Interviewer: The target is a nitroreductase domain-containing protein from Aspergillus, possibly a single domain of it, and the design is a 68-residue minibinder.

Target sequence: MSTANTDTLIELAKGRRTIYKLGKNSPVPDSKIEELVNTAILHVPSAFNTQSTRLVVLLHAEHEKLWDTVIDTFMELVKSGAVPEQIWKNQTLPKLQGMKNGVGTILFYEDPAHIAPFSEKFATYKDHFQSWAEHSNAMHQYFLWTALESLGFGANLQHYNPLIDAPVAKKWDIPTDWRLIAQLVFGGREGEPGEKTQKPVEERVKIFGKA

Starting binder: GEDFLEEYFPLVRQFRKANNPKKSERLAKKIKEIIKKAGFTLKQAIKLAKAFFEDKGNFEYFKKLIKQ

Here is the predicted structure of the unmutated complex.
């Protein structure tokens, strides 16, 4: 009996790691990236089929504009005195410049307008719909991260929200009531993943009824 | 090697979502420790954190606990 599909899924999960060092070389045409994004939005599930996740894909020059926007946001924080200049110069700016060196960024949003009607209709679950939307958003993030790296990209997940939300929404005419959750940055793989340790599996998994 | 902002931002997000005073106080203590370690002033850290709060009361509570 073949387990080839399961083995492939396991290997992709093992191989998906945070890669910070990115380059401009894309291993695939842009249409392949679009195919993955469309696959995610159509097939990643959501509780009650709310389908509240929204994706904004910024490629090449638009990706570069994004990271310039993030850099400008932090420069204003430095000018206002909120971020010390040495942290900016030695830590933050080099990291943001590294992100700009990639191919693209997927912005993950939630549209609250698609949650509100379900919260009213299913009042028993009212307090859970935001959490379930965030679970679904995370599933889109994992799928796309794994899929992009399976094509040979390096990628990393960032959370510069809520600092960047307003200037990003203004630049790309994104609805201001969409909630920015994460930024998946990807590009040519130019580095190795960092060190990772694992807590014991037996502390994290309990199996009952195993033969 | 981890930079201050990568350590600070998740803690601020956890504080925003905290649902009881004991958890809020524990998070505030941890936040104060990393602010001091990184050489931020409380004023700088509070100014940076403001964007993370939608609720004014929750932000005032954050400021209160951080300044203690």

What is the site like?

Designer: Target Phe74, Leu77, Val83, Pro84 and Ile87 offer hydrophobic surface, as does the loop carrying Pro162 and Leu163. Polar partners include Gln91, Lys95 and Glu134. The binder meets them mainly with its first and third helices, and any residue numbered above 68 is the target's. All the structures and binding outcomes here are computed predictions, not measurements.

Interviewer: Is aspartate 3 to tyrosine a predicted upgrade over the starting design?

Designer: No, it's a sideways move. Either side chain rests against Gln91 from the binder's opening loop, so the ring finds no new partner. Asp3 stays.

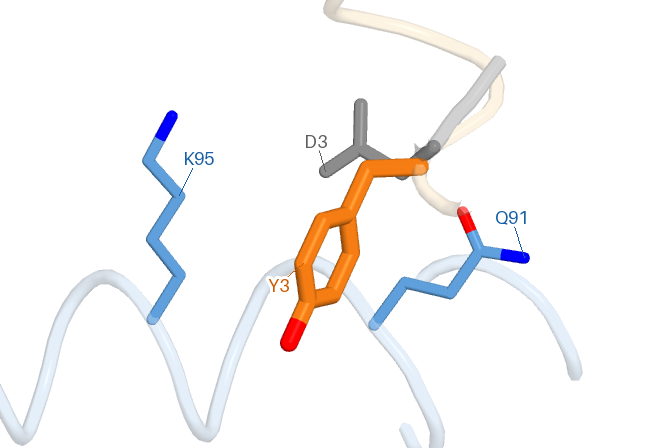
Aspartate 3 to tyrosine near target Gln91 and Lys95, with the old side chain gray, the new one orange and target residues blue. Throughout, dashed lines are the polar contacts of just the one model drawn; the description keeps to bonds found in a majority of the models.

Interviewer: Is glutamine 44 to glutamate expected to be an improvement?

Designer: No, roughly equal. Both are similar in shape and lie against Pro84 from the third helix. Binder Lys17 loses its salt bridge to Glu134 and Phe52 its contact with Leu163, at no evident cost. Gln44 stays.

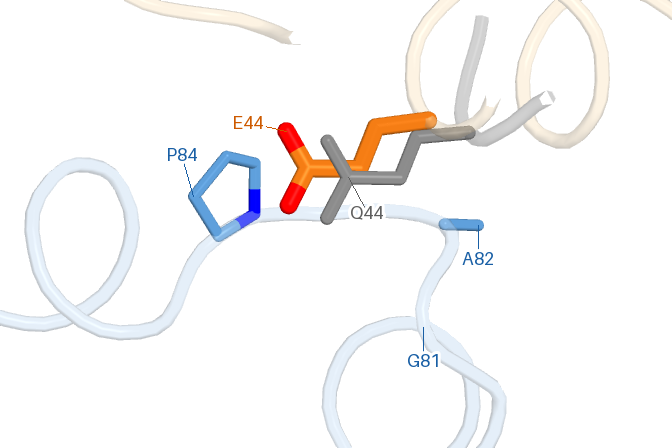
Glutamine 44 to glutamate beside target Gly81, Ala82 and Pro84.

Interviewer: Do phenylalanine 4 to leucine and lysine 47 to methionine leave binding unchanged?

Designer: No, predicted binding goes up, and this mutant becomes the working design. Leu4, in the first helix, gives up Ile87 but keeps the backbone hydrogen bond to Gln91. Met47 loses lysine's hydrogen bond to the Ser80 backbone while staying against Ala82, a plausible neighbor for an uncharged chain. Binder Asp3 gains a hydrogen bond to Thr92, and Leu5 reaches Val83. Neither edit can take sole credit.

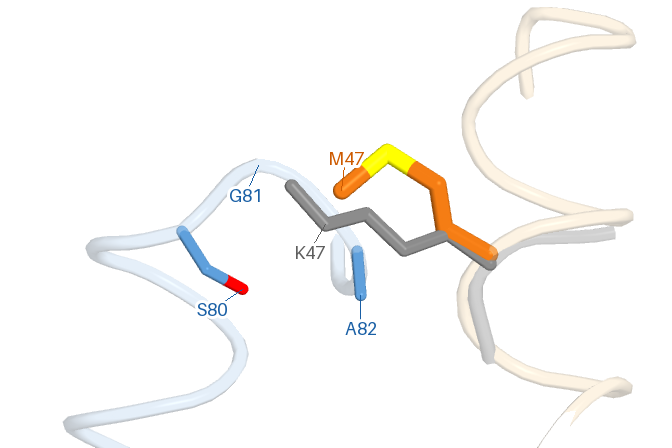
Lysine 47 to methionine beside target Ser80, Gly81 and Ala82.

Interviewer: What's the predicted effect of aspartate 3 to tyrosine, phenylalanine 40 to methionine, alanine 51 to leucine and glutamate 60 to aspartate?

Designer: Neutral. Tyr3 trades the Thr92 hydrogen bond for a backbone one to Gln91. Met40, in a loop, keeps Pro84 but loses Ile87. Leu51 reaches Leu77 and Leu163, where alanine only grazed the target, and position 60 makes no lasting contact. Gains and losses may cancel, and none of the edits is kept.

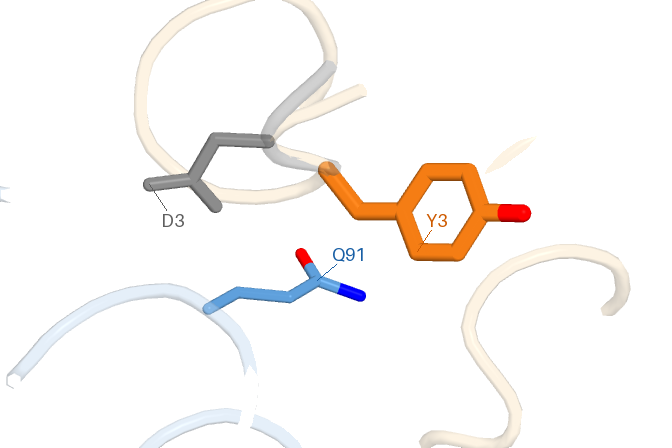
Aspartate 3 to tyrosine near target Gln91, with the old binder laid onto the new pose.

Interviewer: Do leucine 5 to tyrosine, glutamine 44 to methionine, leucine 48 to phenylalanine and phenylalanine 52 to leucine improve recognition?

Designer: No, predicted recognition worsens sharply, and the mutant has no reliable placement. In the working design, Leu5 nestles among Phe74, Val83, Ile87 and Thr92, Gln44 hydrogen-bonds to the Gly81 backbone, and Leu48 and Phe52 share Leu163. Reshaping so much packing may spoil the fit, but I can't single out one edit.

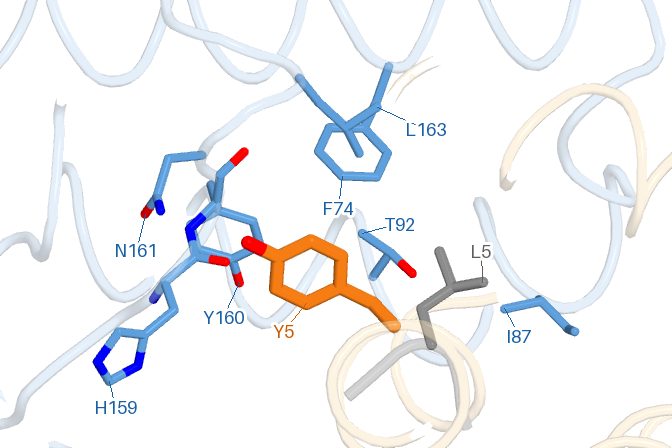
Leucine 5 to tyrosine, laid onto the earlier pose, near target Phe74, Ile87, Thr92 and Leu163.

Interviewer: Would leucine 48 to phenylalanine alone disrupt binding?

Designer: Yes, predicted binding is severely disrupted. Leu48 sits on the third helix between Val83 and Leu163, and with phenylalanine no convincing complex emerges. I infer that the space suits a branched side chain better than a broad, rigid ring.

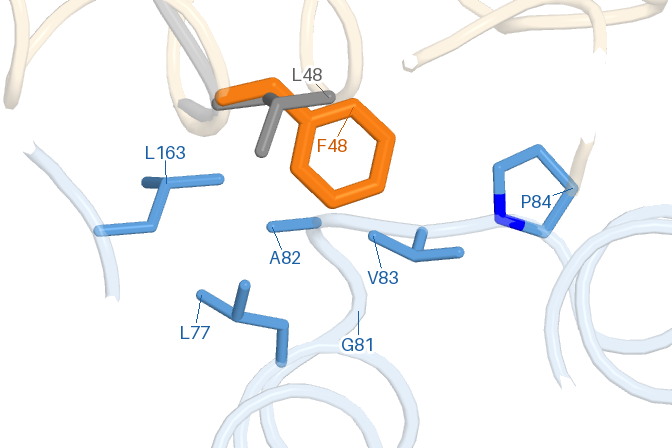
Leucine 48 to phenylalanine, laid onto the earlier pose, near target Leu77, Val83 and Leu163.

Interviewer: Is leucine 48 to tyrosine an upgrade?

Designer: No, it's a large predicted downgrade, again without a trustworthy pose. Tyrosine brings similar bulk plus a hydroxyl to a greasy spot, which fits the same explanation. Leu48 stays.

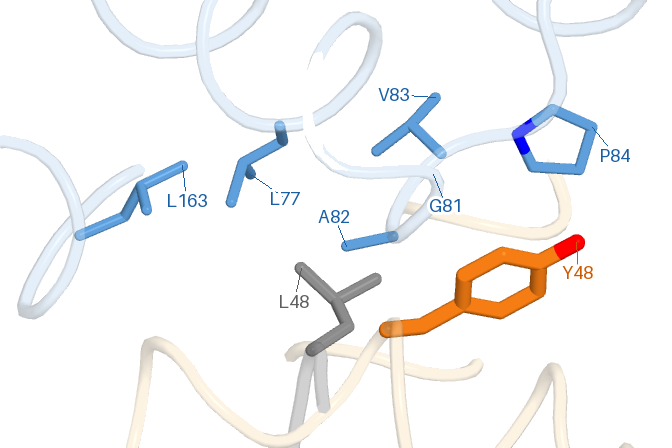
Leucine 48 to tyrosine near target Leu77, Val83 and Leu163.

Interviewer: Are glutamate 2 to phenylalanine, glutamate 6 to aspartate, arginine 16 to lysine and phenylalanine 52 to leucine together an improvement?

Designer: No, a predicted step backward. Phe2 gains Ile87 and a backbone hydrogen bond to Gln91. Asp6 keeps the salt bridge to Lys95 but not the hydrogen bond to Tyr160. Lys16 only brushes Pro162, whereas arginine sat near the like-charged Arg179. Leu52 hardly reaches Pro162 and leaves Leu163, both of which the ring covered, and binder Asp3 lets go of Thr92. Those last losses may outweigh the gains.

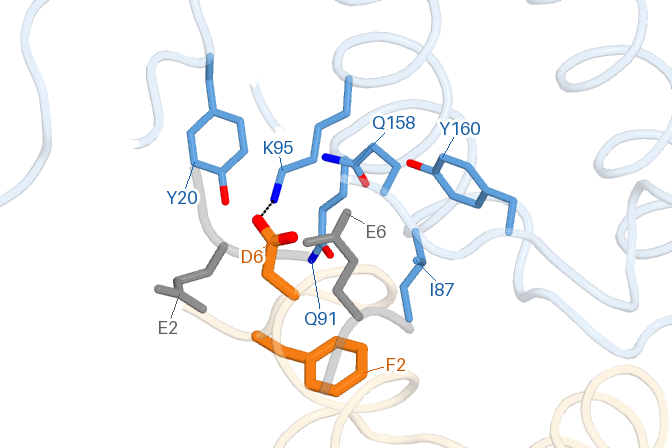
Glutamate 6 to aspartate and glutamate 2 to phenylalanine near target Ile87, Gln91, Lys95 and Tyr160.

Interviewer: Do arginine 16 to methionine, glutamine 44 to isoleucine and glutamate 54 to arginine leave binding unchanged?

Designer: No, predicted binding goes far down, and the pose is uncertain. Met16 removes a positive charge near Arg179, but Arg54 puts one where glutamate formed a salt bridge with it. Isoleucine also lacks glutamine's hydrogen-bonding amide. Either could contribute.

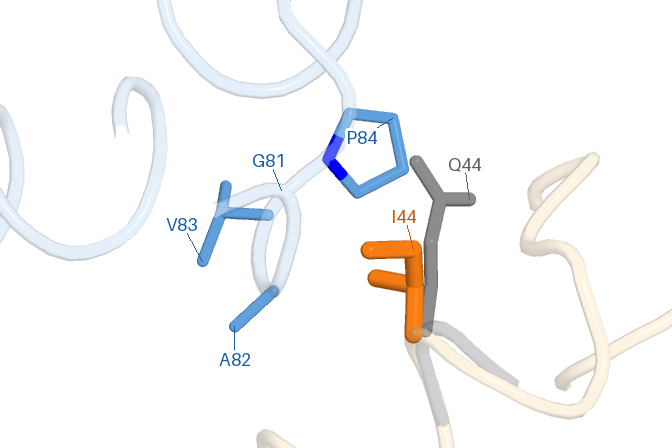
Glutamine 44 to isoleucine, laid onto the earlier pose, beside target Gly81 through Pro84.

Interviewer: What's the effect of glutamate 2 to aspartate, glutamate 6 to aspartate, arginine 13 to leucine and glutamine 44 to phenylalanine?

Designer: Strongly negative, by prediction, with no dependable pose. The first two edits preserve charge. Arg13, in the first helix, hydrogen-bonds to the backbone of His159 and Asn161, which leucine's side chain cannot do, and Phe44 likewise has no polar group for Gly81. I suspect those losses, though neither is isolated.

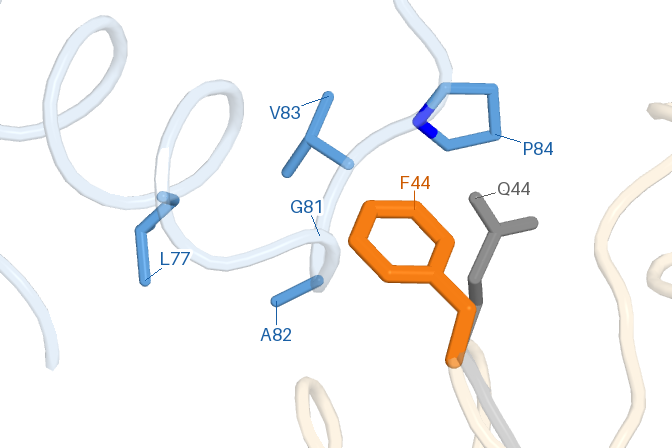
Glutamine 44 to phenylalanine, laid onto the earlier pose, near target Leu77, Gly81 and Pro84.

Interviewer: Does arginine 13 to histidine improve recognition?

Designer: No, modeled recognition worsens. Histidine holds Asn161 but loses His159, and binder Glu6 and Leu48 lose Tyr160 and Leu163 respectively. Arginine's reach and multiple hydrogen-bond donors probably let it span this loop, so it stays.

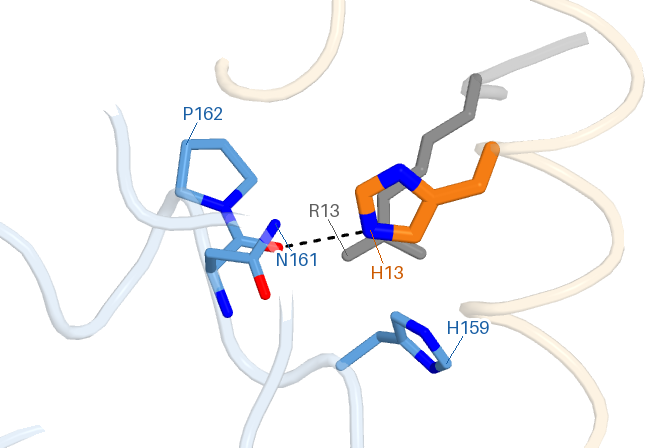
Arginine 13 to histidine near target His159, Asn161 and Pro162.

Interviewer: Would aspartate 3 to serine, phenylalanine 52 to leucine and glutamate 54 to threonine disrupt binding?

Designer: Yes, predicted binding is disrupted, and the placement is doubtful. The edits alter the Thr92 partner, shrink the side chain covering Pro162 and Leu163, and remove the charge paired with Arg179. Every mutant with Leu52 so far fares worse, but always alongside other edits.

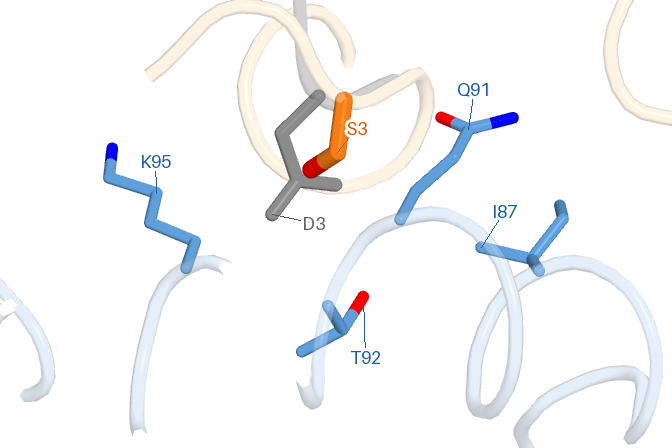
Aspartate 3 to serine near target Ile87, Gln91, Thr92 and Lys95.

Interviewer: Is glutamate 6 to aspartate an upgrade by itself?

Designer: Yes, it's a predicted upgrade, and it joins the working design. The shorter acid gives up Tyr160, keeps the Lys95 salt bridge and now also presses against that lysine, perhaps making a snugger pair. Binder Leu4 gains Ile87 while Leu5 loses Val83. This same edit appears in two losing mutants, so a group's outcome can hide a useful member.

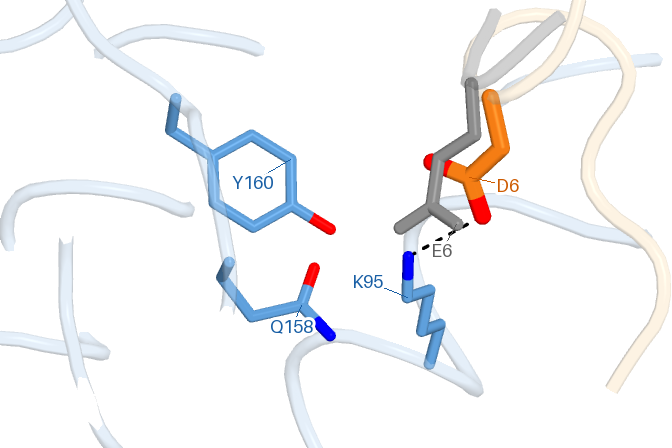
Glutamate 6 to aspartate near target Lys95, Gln158 and Tyr160.

Interviewer: Are alanine 28 to methionine, isoleucine 35 to valine, phenylalanine 40 to methionine and alanine 51 to lysine an improvement?

Designer: Yes, a predicted improvement, and all four carry forward. Positions 28 and 35, in the second helix, have no lasting target contact, and Met40 lies on Pro84 as phenylalanine did. Lys51 reaches Leu163, presumably with its hydrocarbon stem, while binder Leu5 regains Val83 and Gln44 touches Pro84. Fuller packing may help, but the credit can't be divided.

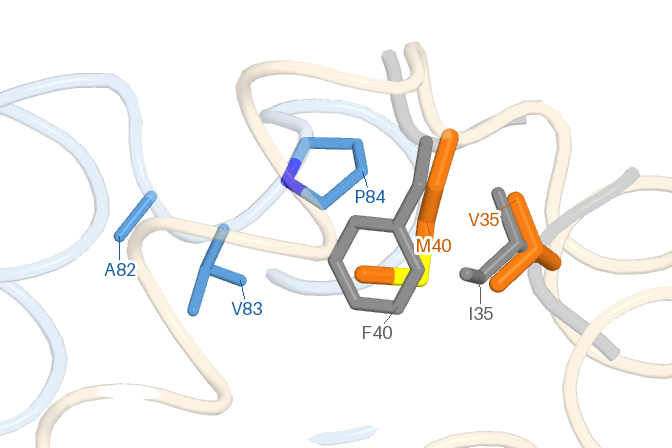
Phenylalanine 40 to methionine and isoleucine 35 to valine, with target Ala82, Val83 and Pro84.

Interviewer: Do glutamate 2 to proline, lysine 17 to arginine and glutamate 54 to aspartate leave binding unchanged?

Designer: No, predicted binding goes up, and all three are kept. Arg17 forms a salt bridge with Glu134, where lysine by now has no stable partner. Pro2 only skims Gln91, like glutamate, and position 54 has no lasting contact before or after. Binder Phe52 adds Tyr160 and Asn161, and Met47 adds Ser80, while Phe9 and Lys51 leave Leu163 and Gln44 leaves Pro84. The salt bridge is a plausible but unproven cause.

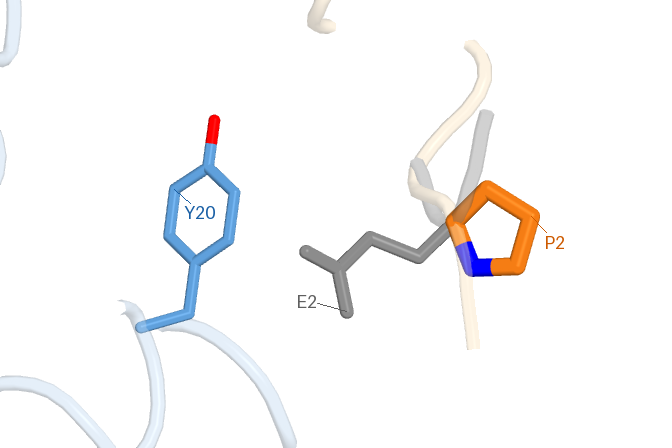
Glutamate 2 to proline, with target Tyr20.

Interviewer: Which design is best overall?

Designer: That last mutant, which has a confidently modeled interface and is predicted to bind far better than the start.

Final binder: GPDLLDEYFPLVRQFRRANNPKKSERLMKKIKEIVKKAGMTLKQAIMLAKKFFDDKGNFEYFKKLIKQ

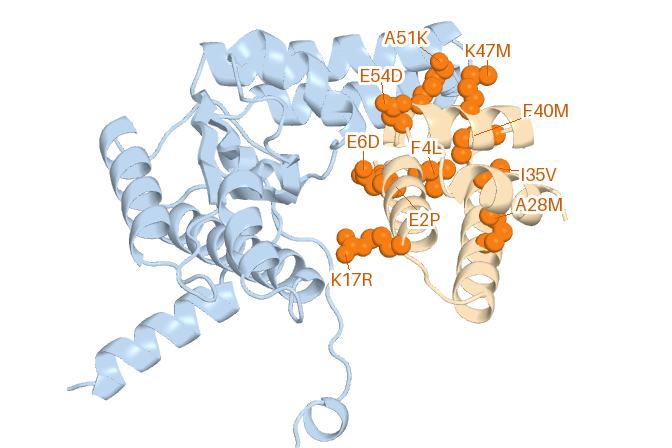
The final complex, with the target pale blue, the binder pale orange and side chains that differ from the start as orange spheres.

Interviewer: So what does this target want from a binder?

Designer: The predictions favor a hydrophobic center, with binder Leu5 on Val83 and Ile87, Phe9 on Phe74, Met47 and Leu48 around Ala82, and Phe52 across Tyr160 through Leu163. Around it they favor Asp3 at Thr92, a short acid at 6 for Lys95, arginine at 13 for the loop backbone and arginine at 17 for Glu134.

The clearest things to avoid are phenylalanine or tyrosine at 48 and histidine at 13. More tentatively, since the evidence comes from combined edits, the predictions favor keeping the ring at 52 and a polar side chain at 44.